Scientist: A lone tyrosine stands among the leucines, isoleucines, threonines and lysines of this site on a metal-dependent transcriptional regulator from Bacillota. Here are the sequences.

Target: MGKYTKAEEDYLEAIYMLGGADGGVQSVAVSVKLGVSKPAVNMATNDLAKKGLIEKQRYGDLTLTKEGRAVAEEVYARHTLLKQLLIYIGVSEETAENDCCKIEHTLSAETVEKLRGLKEKLGF

Starting minibinder: SELSEEDREAFNAYLDAQLFVGILYRMGKTNKKAKEAYKRIRELAKKDPEKAIEEFFKFVDEFLQ

This is the structural model for those sequences.
């Protein structure tokens, strides 16, 4: 899943986590969640819309397309894997949620898949 | 964004190595080979995070066999 930039993946994941697969997500909610300015969100979401990953609805709501949802689901699965690994090593759930976002951008897709295999073998 | 790309990559390697050391620590509570790997790789992670990552994946590859 190296087809998109880190920033693109972050926006898609944020929209997904805010409910963008089921209903509209306001750009201001994305701005708050990612800690970026509203103009930055507008620029990034315009680019994602041009790539067919999101749609901008009436009143400015953002929704994921089928392709955008597929990308976001894979990124979110990576987030979940890393959170579970942090919990496995003894990190509290709240801390693991905060820290997995920091770590998920440091790991290659190959590394993530090896860690997924390890988790499966360990059974947690 | 004021950090160079090389500095950012080095910091990321350090963070990755610390995660992997934590995994080995937890595994080592019930697995002797993981405990031995933890002790060796923990020290390597302080000096050469990229080498520690390589050694971690060598361990993982053997463990998954």

How do they meet?

Colleague: All the structures and binding effects here are computed, and none has been checked by experiment. The binder uses its first and third helices. Its R26 hydrogen-bonds to the backbone of that tyrosine, Y88, while its F20, I23, M27, F56 and F63 cover a hydrophobic patch that includes the target's I89, L115, L118 and L122. Its D16 hydrogen-bonds to T106, and its D61 forms a salt bridge with K114. Each variant is compared with the reference, the best design so far.

Scientist: Is this binder improved by F56Y/F57L/L64S?

Colleague: It appears not; predicted binding worsens sharply. In the reference, these third-helix residues meet the target's L115, T111 and K114, and K121, respectively. The variant has no reliable placement, so its contacts are unknown. A hydroxyl beside L115 and smaller side chains elsewhere could weaken the hydrophobic fit.

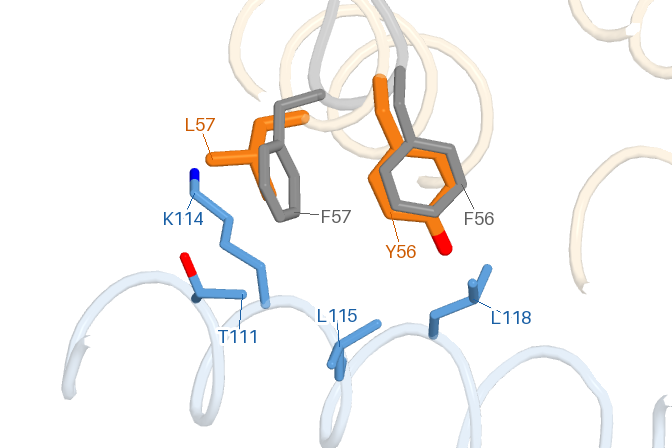
F57L and F56Y near the target's T111, K114, L115 and L118, with old side chains gray, new ones orange and target residues blue. In every panel, a dashed line is a polar contact in that particular model; the discussion ignores those that don't recur across predictions.

Scientist: What happens to binding if we go with F20Y/M27F/L64N?

Colleague: It is predicted to get much weaker, with no dependable bound structure. The binder's F20 lies against T111 and L115, M27 against Y88, L118 and L122, and L64 against K121. Added polarity or a rigid ring replacing flexible methionine might be responsible.

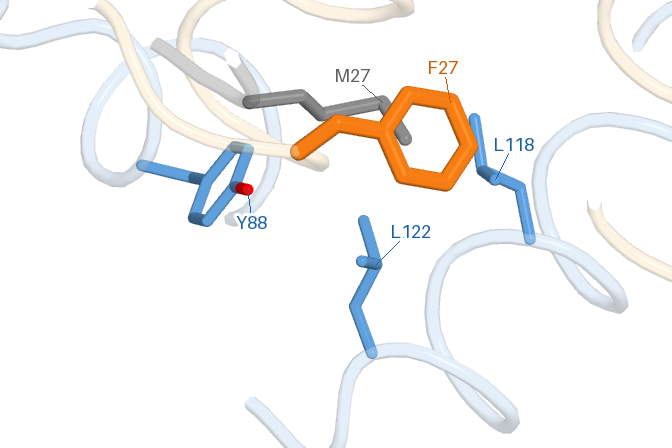
M27F, laid onto the earlier design's pose, with the target's Y88, L118 and L122.

Scientist: Is binding preserved, improved, or reduced following D16T/F57L/F59W?

Colleague: Improved, by prediction, and this becomes the reference. The binder's T16 stays against L107 but loses aspartate's hydrogen bond to T106. L57 keeps K114 and releases T111, while W59, like F59, makes no lasting contact. Elsewhere, the binder's L19 gains L86 and its V60 gains L118. Removing a charge beside a leucine may help, though no single mutation can be credited.

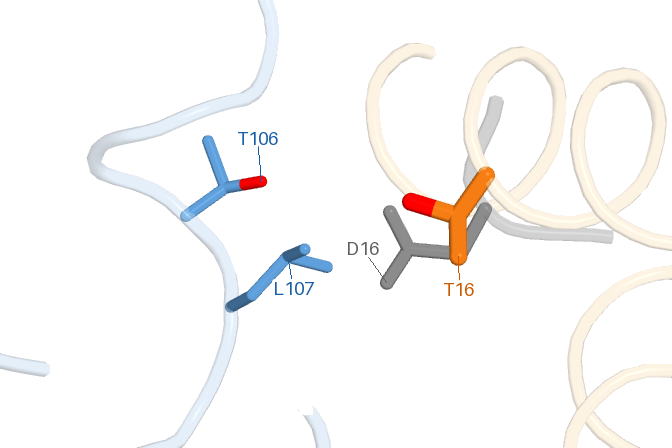
D16T beside the target's T106 and L107.

Scientist: Is the new reference improved by L15V/I23Y/F56E?

Colleague: It appears not; modelled binding falls steeply, and the variant finds no convincing position. In the reference, L15 grazes the target's I103, I23 meets I89 and F56 meets L115. Tyrosine may crowd the patch, and a glutamate would be costly to bury against leucine.

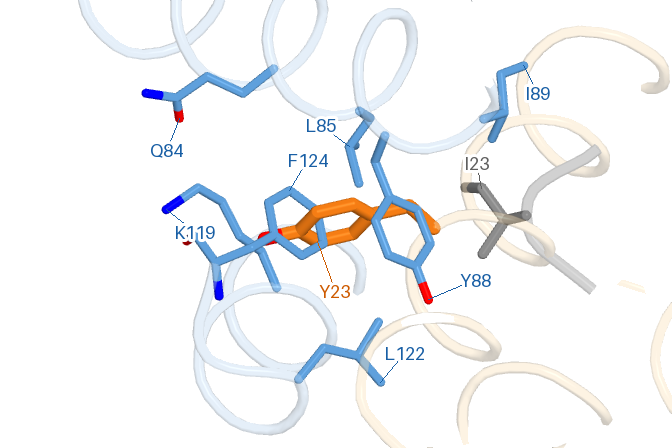
I23Y, laid onto the earlier design's pose, with target residues including L85, Y88 and I89.

Scientist: What happens if we go with F20S/I23L?

Colleague: Nothing really; predicted binding is roughly unchanged, so the reference stays. Serine gives up the ring's contact with the target's L115, but L23 reaches L85 and Y88 as well as I89. The binder's L15 gains K102 and L19 gains L85, while M27 loses Y88. The gains may offset the losses.

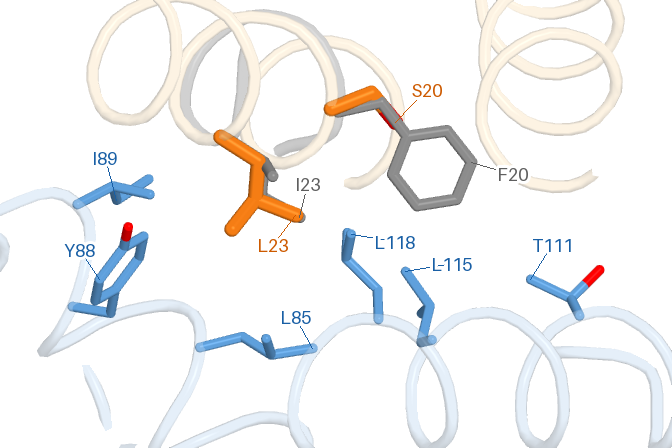
I23L and F20S with the target's L85, Y88, I89 and L115.

Scientist: Is binding preserved, improved, or reduced following I23Y/D61Q?

Colleague: Greatly reduced, the prediction says, with no trustworthy complex. Neutral glutamine cannot keep D61's salt bridge to the target's K114, and tyrosine again replaces the compact side chain against I89. Both I23Y variants fare badly, which suggests crowding, although neither isolates it.

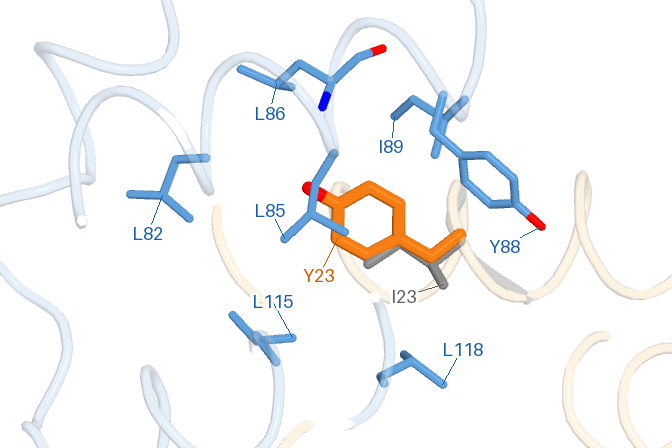
I23Y, laid onto the earlier design's pose, among target residues including L85, I89 and L118.

Scientist: Is the binder improved by R26K/M27I/L44I?

Colleague: It appears not; predicted binding hardly changes, and we keep the reference. K26 still hydrogen-bonds to the target's Y88 backbone, as another long donor can, but loses I89. I27 keeps Y88 and L122 without L118. Position 44, in the second helix, stays off the interface. The binder's L19 and I23 gain L85, and L15 gains K102, perhaps compensating.

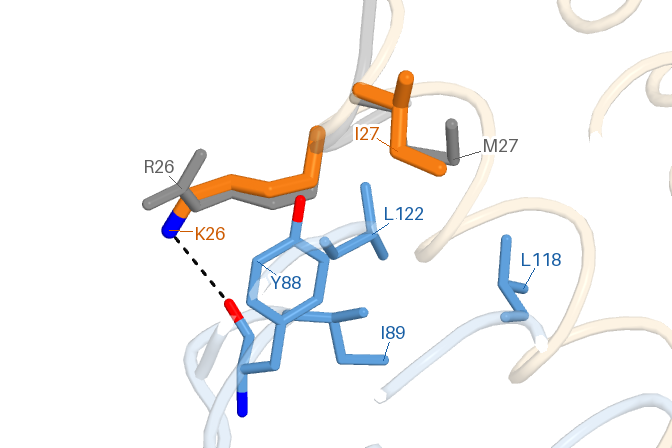
M27I and R26K with the target's Y88, I89, L118 and L122.

Scientist: What happens to binding with N12F/G22M/F56L?

Colleague: It is expected to get far weaker, and no credible arrangement emerges. In the reference, N12 touches the target's T106, G22 only brushes I89 and F56 rests against L115. The first two mutations add bulk where there may be little room, while the third removes a broad ring.

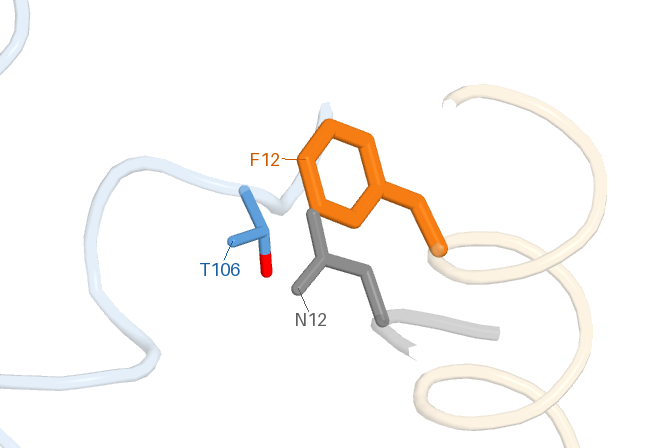
N12F beside the target's T106.

Scientist: Is binding preserved, improved, or reduced following G22W/R26Y?

Colleague: Heavily reduced in the model, which cannot place the binder reliably. Tryptophan is enormous beside the glycine that skims the target's I89. Tyrosine may be unable to reproduce R26's hydrogen bond to the Y88 backbone. Either could account for it.

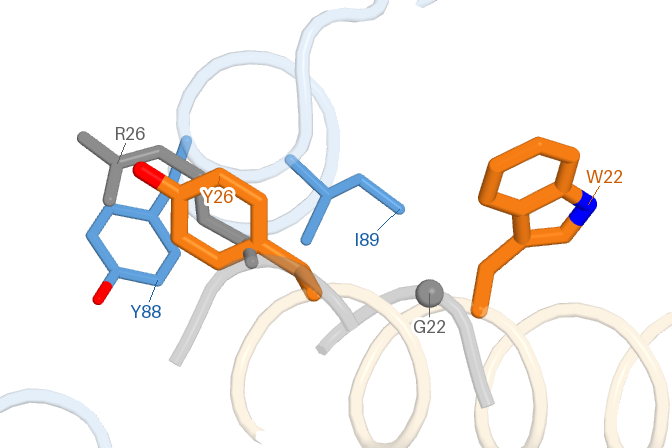
R26Y and G22W beside the target's Y88 and I89.

Scientist: Is the binder improved by F11Y/I41V?

Colleague: It appears so; predicted binding improves, and both mutations join the reference. Neither position, in the first and second helices, touches the target consistently before or after. The binder's L15 gains K102 and L19 gains L85, while F63 loses L122. Those gains also appear in variants that bring no improvement, so the contacts don't explain this result.

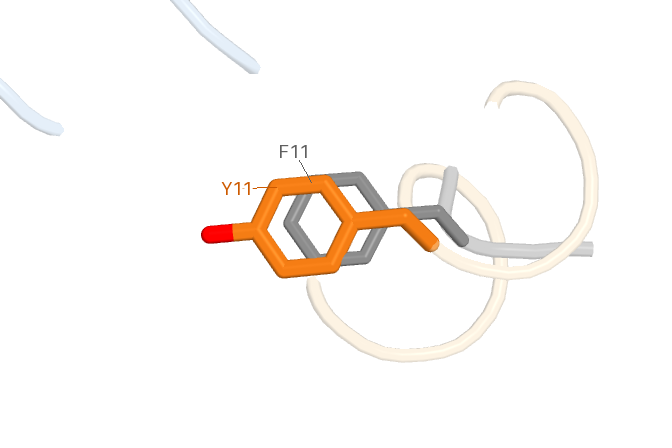
F11Y, with no target residue close enough to be drawn.

Scientist: What happens if we go with F20M/F56V?

Colleague: Predicted binding gets weaker. Both phenylalanines lie against the target's L115, whereas M20 merely grazes T111 and V56 makes no lasting contact. The binder's L15 also loses K102. New contacts from T16 to L107, I23 to L85 and V60 to K114 apparently cannot make up for uncovering L115.

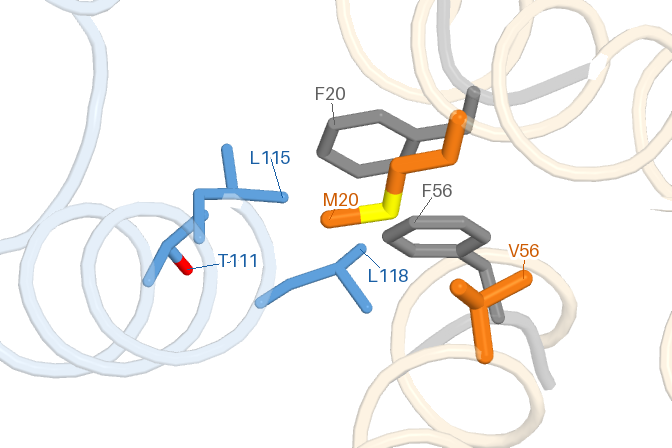
F20M and F56V with the target's T111, L115 and L118.

Scientist: Is binding preserved, improved, or reduced following R26Y/L57F?

Colleague: Reduced by a wide margin, as computed, with no dependable complex. L57, now against the target's T111, reverts to a residue the starting design accommodates. That points suspicion at R26Y and the hydrogen bond to Y88 it may forfeit, though this remains an inference.

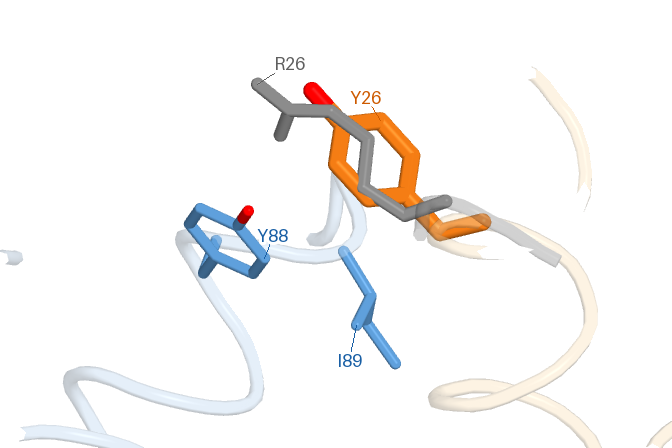
R26Y beside the target's Y88 and I89.

Scientist: Is the binder improved by F20Q/I23V?

Colleague: It appears not; modelled binding is much worse. Q20 leaves the target's L115 and only skims T111, while the smaller V23 still touches I89. The binder's T16 gains L107, R26 gains I89 and V60 gains K114, but L15 loses K102. Since F20S is tolerated alongside I23L, losing the ring may matter more when position 23 cannot reach further to compensate.

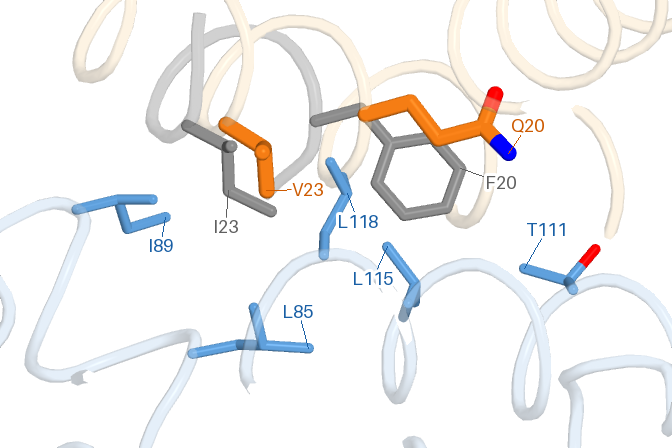
I23V and F20Q with the target's I89, T111 and L115.

Scientist: What happens to binding with F56I/L57E/D61R?

Colleague: It is predicted to get far weaker, leaving the placement uncertain. These mutations remove the ring against the target's L115, put a charge where leucine meets T111, and reverse the charge paired with K114. Repulsion between arginine and that lysine is one plausible cause.

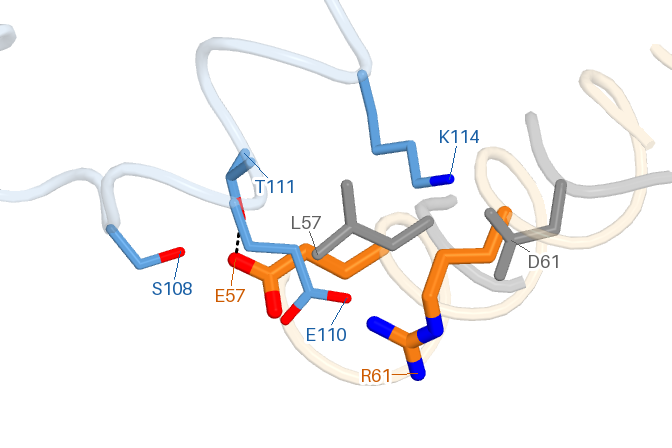
L57E and D61R near the target's E110, T111 and K114.

Scientist: Is binding preserved, improved, or reduced following A13K/M27I?

Colleague: Improved, according to the prediction, and both are carried forward. The binder's K13 reaches T106, which alanine does not, while I27 keeps L122 but releases Y88 and L118. Its T16 gains I103 and a hydrogen bond to T106, and N12 shifts from T106 to K102. D61 loses some contact with K114 but keeps the salt bridge. A better fit around T106 may be the reason, though neither mutation is tested alone.

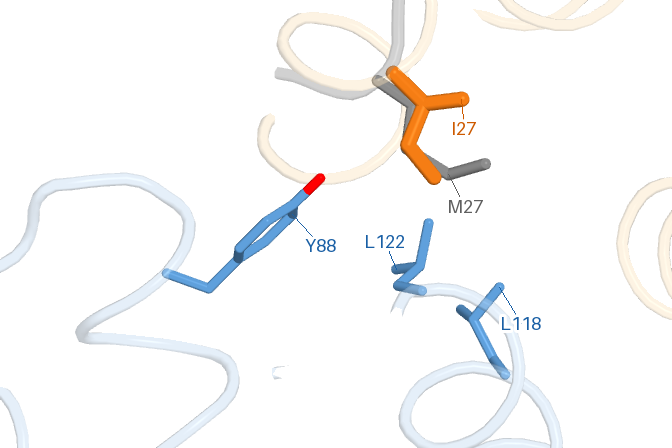
M27I with the target's Y88, L118 and L122.

Scientist: Is the binder improved by D7E/R42E?

Colleague: It appears not; computed binding stays about level, and the reference stands. Neither position, in the first and second helices, has a lasting target contact before or after, which probably explains why even a charge reversal matters so little.

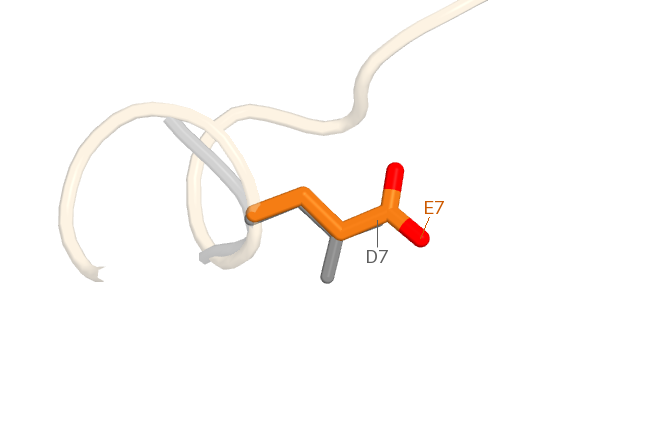
D7E, with no target residue near enough to be shown.

Scientist: What happens if we go with L3M/R8E/I23L?

Colleague: Nothing really; predicted binding is much the same, so these are not kept. Position 3, in a loop, stays off the interface, and E8 makes only a glancing new contact with the target's K6. The binder's L23 adds Y88 to I89, while F63 loses L122, apparently an even trade.

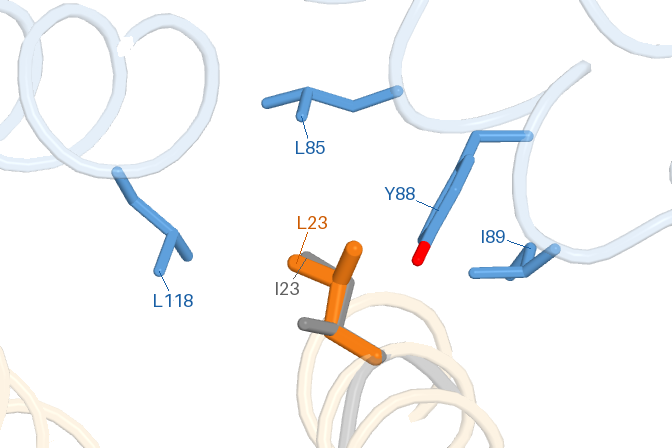
I23L with the target's L85, Y88, I89 and L118.

Scientist: Which design is best overall?

Colleague: The one carrying F11Y/A13K/D16T/M27I/I41V/F57L/F59W. It is predicted to bind far better than the start, with a confidently modelled interface.

Its sequence: SELSEEDREAYNKYLTAQLFVGILYRIGKTNKKAKEAYKRVRELAKKDPEKAIEEFLKWVDEFLQ

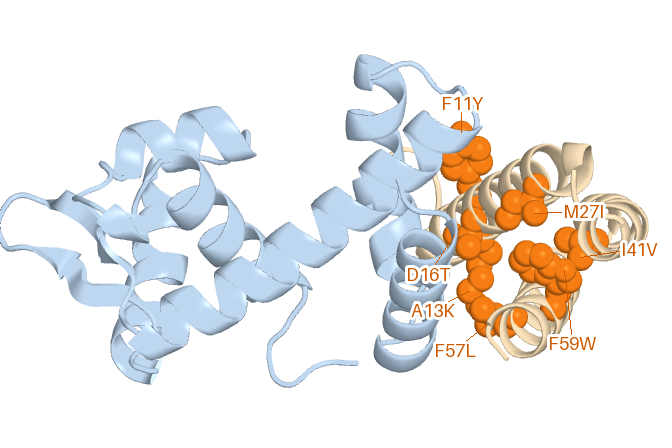
The whole final complex, with the target pale blue, the binder pale orange and side chains that differ from the start as orange spheres.

Scientist: So what does this target want from a binder?

Colleague: The predictions favor broad hydrophobic cover with polar anchors at its edges. The binder's L19 lies against L85, L86, I89 and I103, with isoleucine or leucine at 23 against I89. F20 and F56 cover L115, although F20 can go when paired with I23L. I27, W59 and F63 cover L118 and L122 between them, L57 meets T111, and L64 and F63 meet K121.

For anchors, they favor arginine or lysine at 26 for the target's Y88 backbone, aspartate at 61 for K114, and T16 with K13 around T106. They disfavor variants that replace F56, enlarge G22, put tyrosine at 23 or 26, or remove the negative charge at 61. Each of those mutations comes with others, so the individual warnings are inferences.